Target, a probable bacterial nicotinate-nucleotide adenylyltransferase: MYQLQQAIGLLGGTFDPIHFGHLRTALELYQALELAEVRLIPCFQPVHRKLPVASPKHRLAMVQAAIIDEPALKVDDCEIQRKGPSYTIDTLEALHKKLPDTPLCLIMGIDALLGFPSWHRWEDILTLAHLVVAHRPHYQLPQTGIVAQLLKQRLKHNFSAIHECMAGNIILHPVTALDISATDIRKQIAMGRNPRYLLPSAVYQYIEKHGVYSISRI

Starting binder, a nanobody: QVQLQESGGGLVQAGGSLRLSCAASGFPISRYRMGWYRQAPGKEREFVAWILGRRVTKYADSVKGRFTISRDNAKNTVYLQMNSLKPEDTAVYYCARPGGGRQGKKAYWGQGTQVTVSS

Structure prediction before any mutation:
Amino acid sequence: MYQLQQAIGLLGGTFDPIHFGHLRTALELYQALELAEVRLIPCFQPVHRKLPVASPKHRLAMVQAAIIDEPALKVDDCEIQRKGPSYTIDTLEALHKKLPDTPLCLIMGIDALLGFPSWHRWEDILTLAHLVVAHRPHYQLPQTGIVAQLLKQRLKHNFSAIHECMAGNIILHPVTALDISATDIRKQIAMGRNPRYLLPSAVYQYIEKHGVYSISRI
Amino acid sequence: QVQLQESGGGLVQAGGSLRLSCAASGFPISRYRMGWYRQAPGKEREFVAWILGRRVTKYADSVKGRFTISRDNAKNTVYLQMNSLKPEDTAVYYCARPGGGRQGKKAYWGQGTQVTVSS
């Protein structure tokens, strides 16, 4: 009969490189919200950021290496294949053509939620996806403004809504907020320091093999 | 309570047009992929069209180019514009909301509206 599939998570990012901050957030939300999987979606060209240091090919390979042994996590290269600016609304429209019965959950951090009203066609995004916001303990939510209104209208405390509805709900869920940044990893590597335990060893092995982020390989 | 009420059916000559409406109550249609299905006598219910958001749509091959699904979230209503109608389009047309993907709720169906296309 007319039934939706189990919802999936979408974690977009530059992944320059992918690290345990990304991976813990993805896996914890997969488990807590009972998602069928979480797809990591490397961008081709970020819209509002400077160009990535690593090529799209390298960033994709590093994500693949990071998740090889974890069946809950998948990589989706649709933004890399589409090329051009990586607008989230274009990704959502393309995914719904491939997965018409599957609710989509756009995973983001609390800081990204605060800037969400500046995203390209952000109101349309809410018609095509739920927002799943990785929450830091002790972070204060806005009490006024557009984001506060969105939370008032759309926040659900029971995650069942992301499986029952196709779009439009917001879930806040606490995650282990690892203080790891891709920028700091790139700086450590450029300084000749060992980034062990900030990212999977398979990713670091890839970085060393291909000279990614090495200052001597300009 | 969740309710779906179709209207706008009737008798029309081949080549004519009809516009069906589905008024929803008890839930916001903006959160769901809303659809139209139809059932001719002695046949199984078949897919006609669905809509998600403003512009994400799908149509059965038999109606592409002739039917247009749309919605008005402020009126909580889904529409089906049917042009170039054929006798083969004769059926009871149902509006539907999908069921959940886990221990979710069952699909909801309206009571249906009869469309009859005379040759």
């Amino acid at each position: 009969m007319y039934q939706l599939q189990q919802a999936i998570g979408l974690l977009g990012g530059t992944f320059d490189p992918i690290h345990f901050g990304h991976l813990r957030t993805a896996l914890e939300l997969y488990q807590a919200l009972e998602l069928a999987e979480v797809r990591l979606i490397p961008c081709f060209q970020p819209v509002h950021r400077k160009l990535p240091v690593a090529s799209p090919k390298h960033r994709l390979a590093m994500v693949q290496a990071a998740i090889i042994d974890e069946p809950a996590l998948k990589v989706d290269d649709c933004e890399i294949q589409r090329k051009g600016p990586s607008y989230t609304i274009d990704t959502l429209e393309a995914l719904h053509k491939k997965l018409p019965d599957t609710p989509l959950c756009l995973i983001m951090g609390i800081d990204a939620l605060l800037g969400f009203p500046s995203w390209h066609r952000w109101e349309d995004i809410l018609t095509l996806a739920h927002l799943v916001v990785a929450h830091r303990p002790h972070y204060q939510l806005p009490q006024t403004g557009i984001v506060a209104q969105l939370l008032k209208q759309r926040l659900k405390h029971n995650f069942s809504a992301i499986h029952e509805c196709m779009a439009g709900n917001i879930i806040l869920h606490p995650v282990t907020a690892l203080d790891i940044s891709a920028t700091d990893i790139r700086k450590q590597i450029a300084m000749g320091r060992n980034p062990r335990y900030l990212l999977p060893s398979a990713v670091y092995q890839y970085i060393e093999k291909h000279g990614v982020y090495s200052i001597s390989r300009i | 309570q969740v309710q779906l009420q179709e209207s706008g059916g009737g008798l029309v000559q081949a080549g004519g047009s009809l516009r069906l409406s589905c008024a929803a109550s008890g839930f916001p249609i903006s959160r769901y992929r809303m659809g139209w299905y139809r059932q001719a006598p002695g046949k199984e219910r078949e897919f006609v069209a669905w809509i998600l958001g403003r512009r994400v749509t799908k149509y059965a091959d038999s109606v592409k180019g002739r039917f247009t699904i749309s919605r008005d979230n402020a009126k909580n209503t889904v529409y089906l514009q049917m042009n170039s109608l054929k006798p083969e389009d004769t059926a009871v047309y149902y509006c539907a909301r999908p069921g959940g993907g886990r221990q979710g709720k069952k699909a909801y169906w309206g009571q249906g509206t009869q469309v009859t296309v005379s040759s």

The site includes the target's N-terminal stretch, M1 to Q6, and a segment running from H163 to N169. Around these lie the target's P100 and D101, a patch formed by H96 and L128, the acidic E34, and the basic R121, R154 and K156. Both chains are numbered sequentially, with no antibody numbering scheme.

All structures and binding outcomes here are computed predictions, and none has been measured. Each mutant is made from the running best, initially the starting binder, and compared with it. Changes always refer to binder residues.

## Mutant 1: R31H+R54S+K105G

R31H+R54S+K105G is predicted to bind better and becomes the running best. In CDR1, H31 keeps the backbone hydrogen bonds to target M166 and A167, and trades a bond to target N169 for packing and another bond at A167. It also removes a positive charge from beside target R154 and K156, which plausibly eases repulsion. Binder position 54 stays peripheral, while position 105 gives up its packing against target E164. This comparison alone cannot divide the credit.

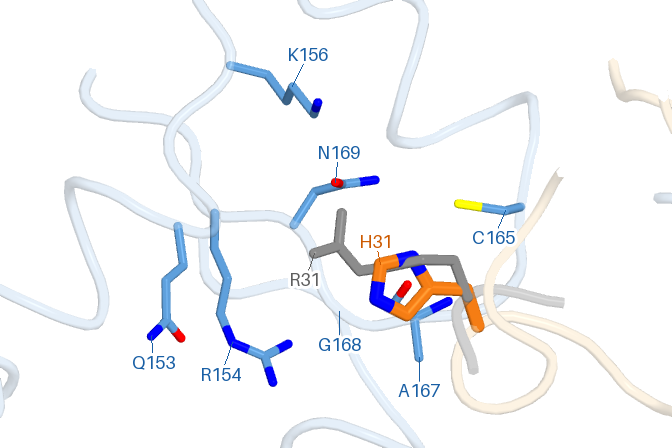
R31H, with the old side chain gray, the new one orange, and target residues including R154, K156 and A167 blue. Throughout, dashed lines are the polar contacts of just the one model drawn; the text counts only contacts that most of the models share.

## Mutant 2: S30V+S54L+R97W

S30V+S54L+R97W is predicted to be very harmful, and the binder can no longer be placed reliably. Binder S30 and S54 only graze the surface around target T127, and binder R97 only brushes target Y2. Such slight contacts do not explain so large a loss.

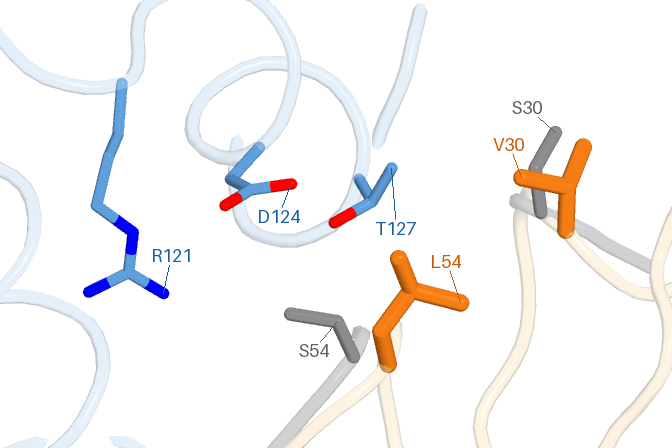
S54L and S30V with target R121, D124 and T127.

## Mutant 3: H31R

On its own, the reversal H31R is predicted to bind far worse. No dependable complex emerges to compare with the fit of binder H31 against target C165, A167 and G168. The result isolates the value of histidine in this background, probably because arginine returns a positive charge to the neighbourhood of target R154 and K156.

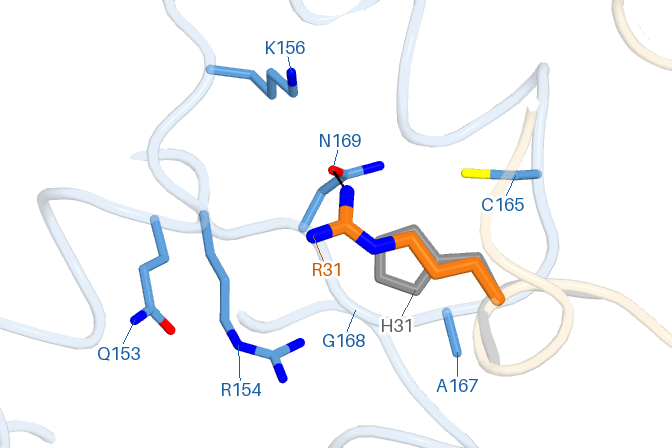
H31R among target R154, K156, C165 and A167.

## Mutant 4: R97W

R97W alone is predicted to be strongly harmful, leaving the binding mode uncertain. It would suffice to account for mutant 2, though that does not clear the other two changes. Binder R97 hardly meets target Y2, so the cause may be indirect, perhaps a bulky ring disturbing the base of CDR3.

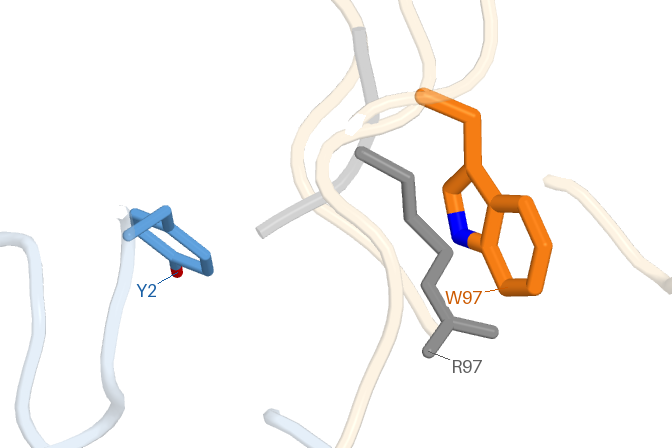
R97W beside target Y2.

## Mutant 5: R55G+G100A+G105K

With R55G+G100A+G105K, the nanobody is predicted to bind far worse and finds no well-defined position. Removing binder R55 takes away a like charge near target R121, but also the packing against it. The two CDR3 glycines make only glancing contact around target Q3. Side chains there might restrict the loop, but no single change can be blamed.

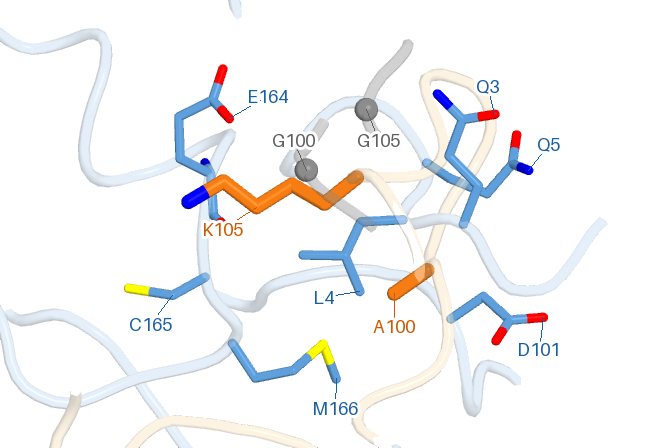
G100A and G105K laid onto the earlier design's pose, with target Q3, L4 and E164.

## Mutant 6: H31R+Q103L

H31R+Q103L is predicted to bind worse. Binder R31 keeps the backbone bonds to target M166 and A167 but again sits near the positive target residues R154 and K156. Binder L103 rests against target E164, where glutamine had no lasting contact. The loss is smaller than with H31R alone, suggesting that leucine partly compensates.

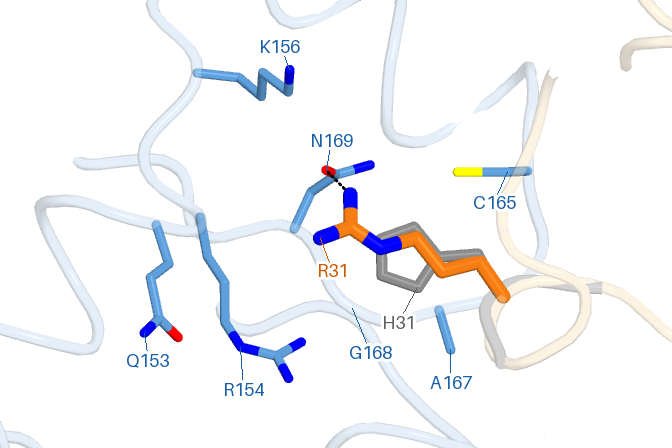
H31R with target R154, K156, A167 and N169.

## Mutant 7: Y32W+G53Y+G101F

The prediction for Y32W+G53Y+G101F is much worse binding, with no trustworthy arrangement of the two proteins. In the running best, binder Y32 leans on target C165, binder G53 skims target T127 and L128, and binder G101 forms a backbone hydrogen bond with target H163. Larger aromatic groups may overcrowd any of these places.

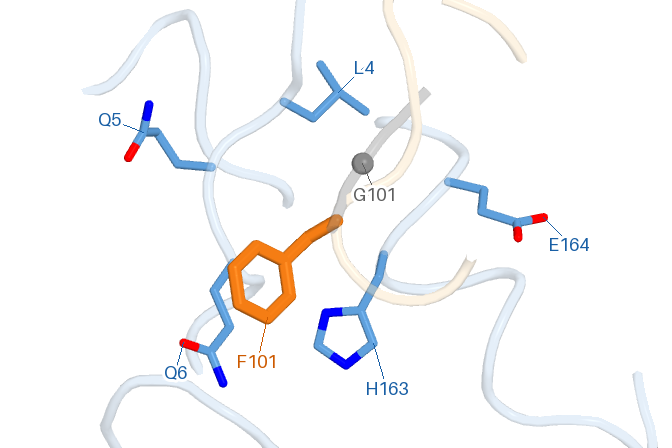
G101F near target Q5, Q6, H163 and E164.

## Mutant 8: S54T+R55E+R102H

S54T+R55E+R102H is predicted to be severely harmful, and the binder's placement becomes unclear. Glutamate at binder position 55 could in principle complement target R121. However, histidine is shorter than arginine and mostly neutral, so it is unlikely to preserve the salt bridge from binder R102 to target E34. That loss is a plausible cause, although the three changes are not separated.

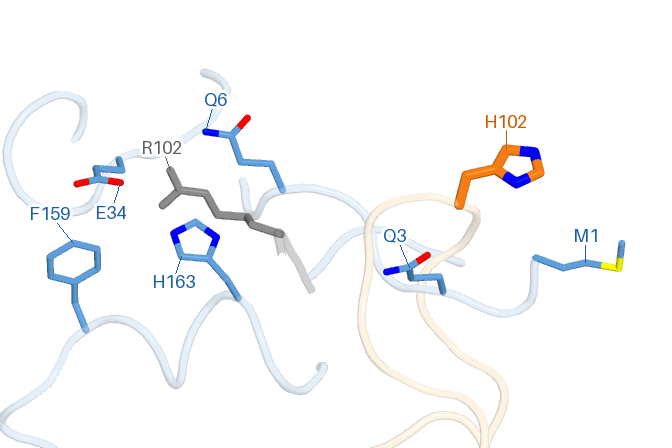
R102H laid onto the earlier design's pose, with target Q6, E34 and H163.

## Mutant 9: P98A+G104D

P98A+G104D is predicted to be harmless but offers no advantage, so it is not kept. Binder A98 retains proline's packing against target Y2 and loses that against L4. Binder D104 has no steady partner, while binder A107 gains contact with target M1. Proline thus seems replaceable here, at least in this pairing.

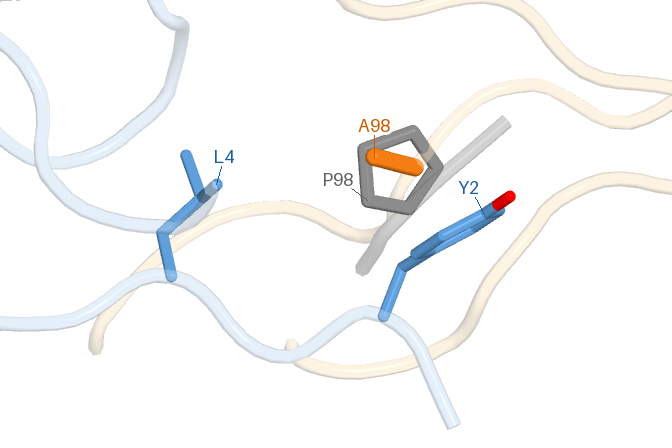
P98A beside target Y2 and L4.

## Mutant 10: K58D+G104N

K58D+G104N is predicted to be helpful, and both changes pass into the running best. The contacts do not explain the gain. Binder position 58 has no persistent target partner before or after, and position 104 merely loses a faint touch on target Q3. Lower positive charge or altered loop preferences might contribute.

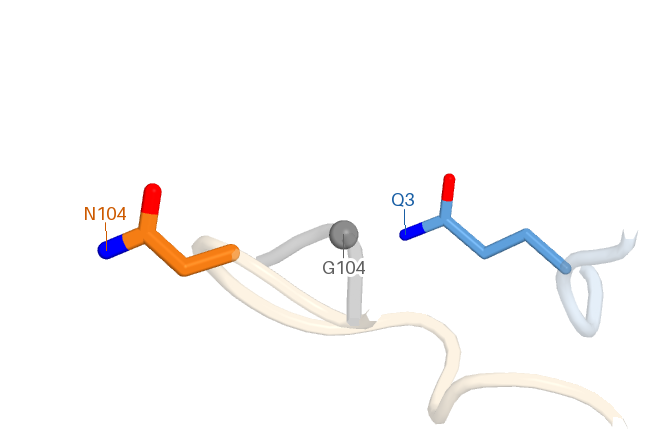
G104N with target Q3.

## Mutant 11: G99R

Predicted binding is about the same with G99R, which is not carried forward. Arginine preserves the backbone hydrogen bonds to target Y2 and L4 and adds packing and a hydrogen bond at target Q3. The backbone of binder G101 also gains a bond to that glutamine. Since the additions bring no net benefit, binder position 99 appears to work mainly through its backbone.

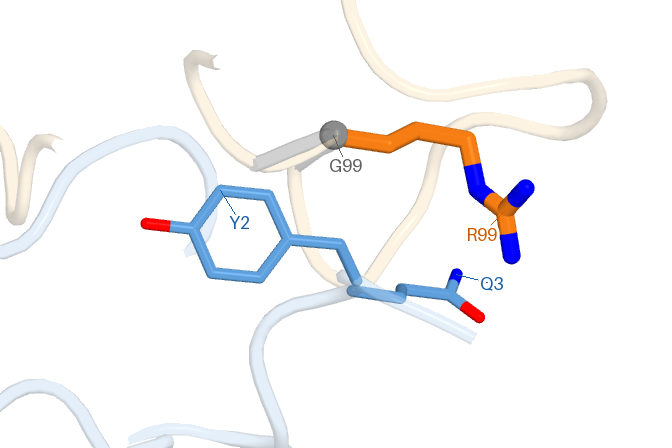
G99R alongside target Y2 and Q3.

## Mutant 12: R102W

R102W is predicted to bind far worse. Tryptophan still packs against target H163 and hydrogen-bonds to it, but only rests against target E34, where arginine formed a salt bridge. Its position's contacts with target E164 also disappear, as do binder H31's packing on target C165 and binder G100's bond to target Q3. A neutral ring seems a poor substitute for a flexible cation at this acidic spot.

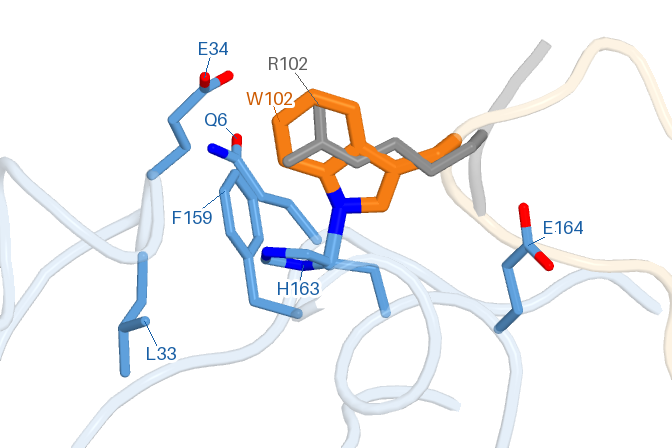
R102W among target E34, F159, H163 and E164.

## Mutant 13: P98G

P98G is predicted to be harmful. Proline lies against target Y2 and L4, whereas glycine scarcely reaches Y2. Binder R33 and A96 each lose a contact with that tyrosine, and binder G99 loses its backbone bond to target L4. Given the tolerance of alanine in mutant 9, a small nonpolar side chain probably helps hold this region together.

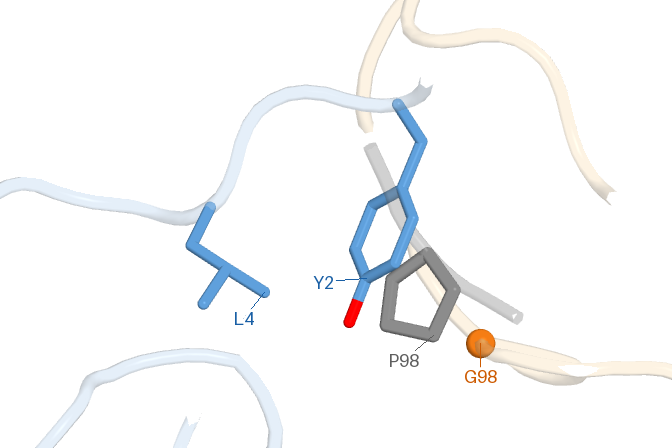
P98G with target Y2 and L4.

## Mutant 14: P98R+G99A+G100V

Together, P98R+G99A+G100V are predicted to make the nanobody bind worse. Binder R98 gains a salt bridge to target D101, and binder V100 settles against target E164, C165 and M166. Yet the backbone bonds from this stretch to target Y2, Q3 and L4 all vanish, along with much of the packing around Y2. The new contacts apparently cannot make up for releasing the target's N-terminus.

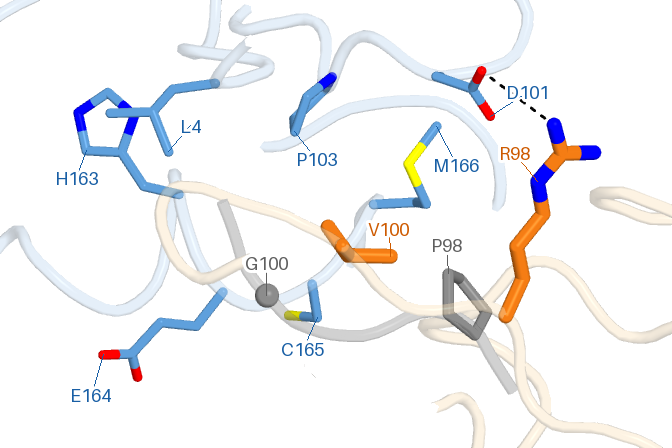
G100V and P98R with target D101, E164, C165 and M166.

## Mutant 15: G101A

G101A is predicted to bind better and becomes the running best. Alanine keeps the backbone bond to target H163, adds packing against target Q5 and H163, and bonds through its backbone to target Q3. Binder Q103 now meets target E164, although binder R33 loses a bond to target Y2 and packing against target P100. A methyl group seems to fill a small space, one that may not accommodate the phenylalanine of mutant 7.

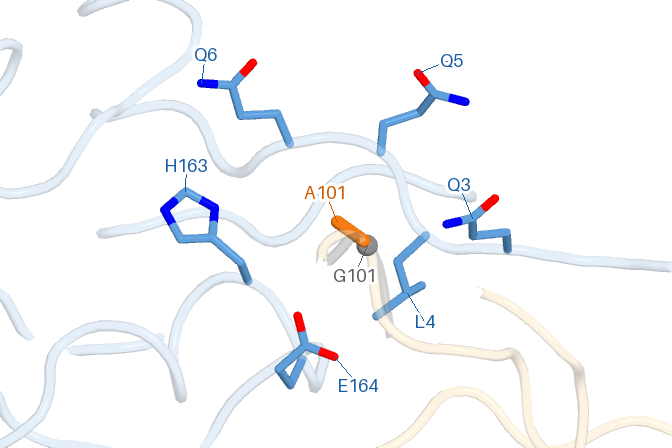
G101A among target Q3, Q5, H163 and E164.

## Mutant 16: S30I+L52P

S30I+L52P is predicted to be highly harmful and yields no reliable complex. Binder S30 lies at the fringe near target T127, but binder L52 nestles against target H96, L128 and M166. Proline would shorten that hydrophobic contact and could distort the CDR2 backbone, making it the likelier cause, though neither change is tested alone.

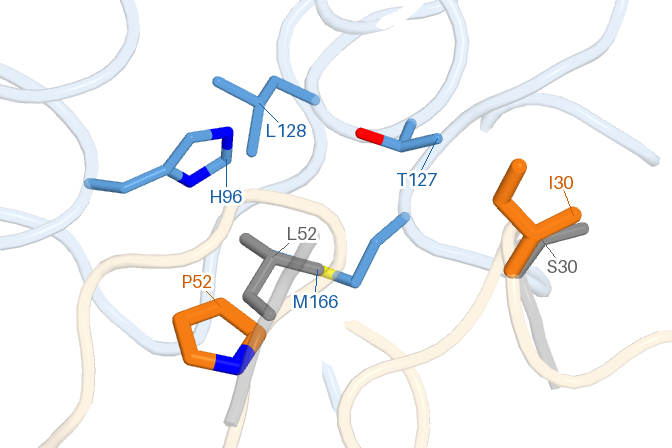
L52P and S30I laid onto the earlier design's pose, with target H96, T127, L128 and M166.

## Mutant 17: W50L

With W50L, the nanobody is predicted to bind far worse. Tryptophan packs against target P100, a favourable pairing of aromatic and proline rings, whereas leucine makes no steady contact. The binder shifts: its A101 gains a bond to target D101, but its H31, Y37 and P98 each lose a contact, with target A167, Y2 and L4 respectively. The large ring probably helps set the binder's orientation.

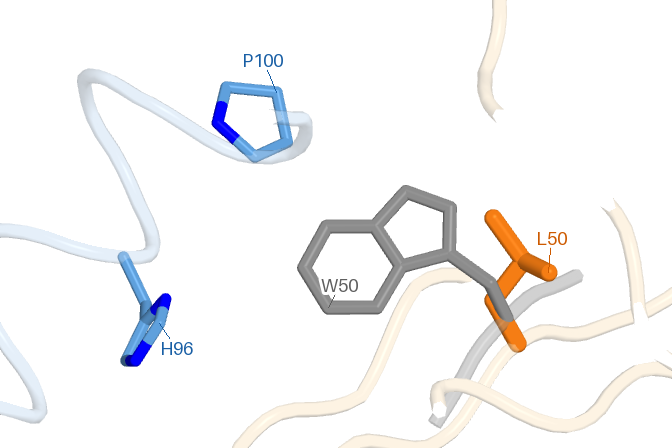
W50L near target H96 and P100.

## Mutant 18: R102Y+G105Y+A107Y

R102Y+G105Y+A107Y is predicted to be harmful. Binder Y102 retains only packing against target H163, without the salt bridge to target E34. Binder Y107 adds packing and hydrogen bonds at target M1 and Y2, while binder Y105 stays peripheral. Binder Y37 and G99 lose contacts with target Y2. As in mutant 12, the missing charge is a likely contributor.

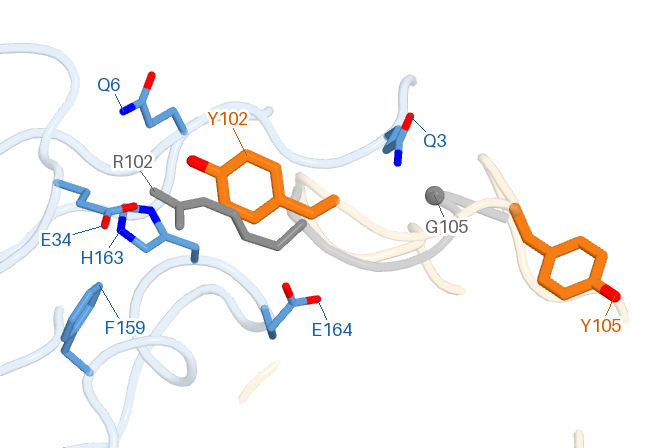
R102Y and G105Y with target Q3, E34 and H163.

## The resulting design

The overall best is mutant 15: QVQLQESGGGLVQAGGSLRLSCAASGFPISHYRMGWYRQAPGKEREFVAWILGSRVTDYADSVKGRFTISRDNAKNTVYLQMNSLKPEDTAVYYCARPGGARQNGKAYWGQGTQVTVSS

It carries R31H+R54S+K58D+G101A+G104N+K105G and is predicted to bind far better than the starting binder, with a confidently modelled interface.

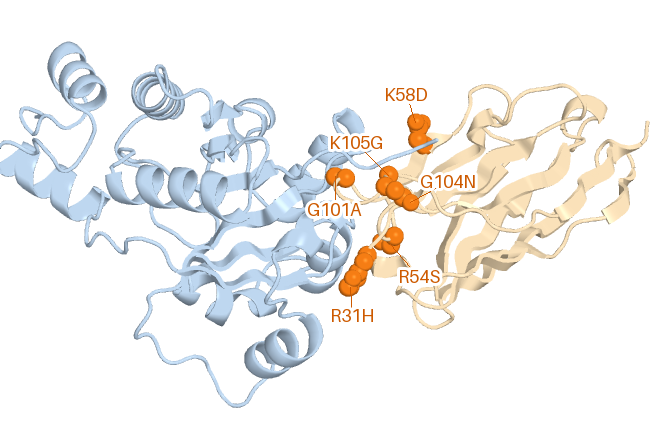
The whole final complex, with the target pale blue, the binder pale orange, and side chains that differ from the start as orange spheres.

## What the target wants

The predictions favour a CDR3 that hydrogen-bonds through its backbone to the target's Y2 to L4 stretch and to target H163. Binder position 98 suits a compact nonpolar residue such as proline, position 99 accepts glycine or arginine, and position 101 does best with alanine. At binder position 102, arginine supplies the reach and charge to pair with target E34.

Elsewhere, the predictions favour histidine at binder position 31, beside target R154 and K156, and tryptophan at binder position 50, against target P100. The best design also keeps the hydrophobic binder L52 on target H96, L128 and M166, and the salt bridge from binder R33 to target D101, though R33 is never varied.

They disfavour arginine at binder position 31, leucine at 50, tryptophan at 97, glycine at 98 and aromatic replacements at 102. Proline at binder position 52 and a large ring at 101 are also suspect, on the evidence of combined changes only. Extra contacts are not expected to help when they cost the backbone pairing with the target's N-terminus or the salt bridge to its E34.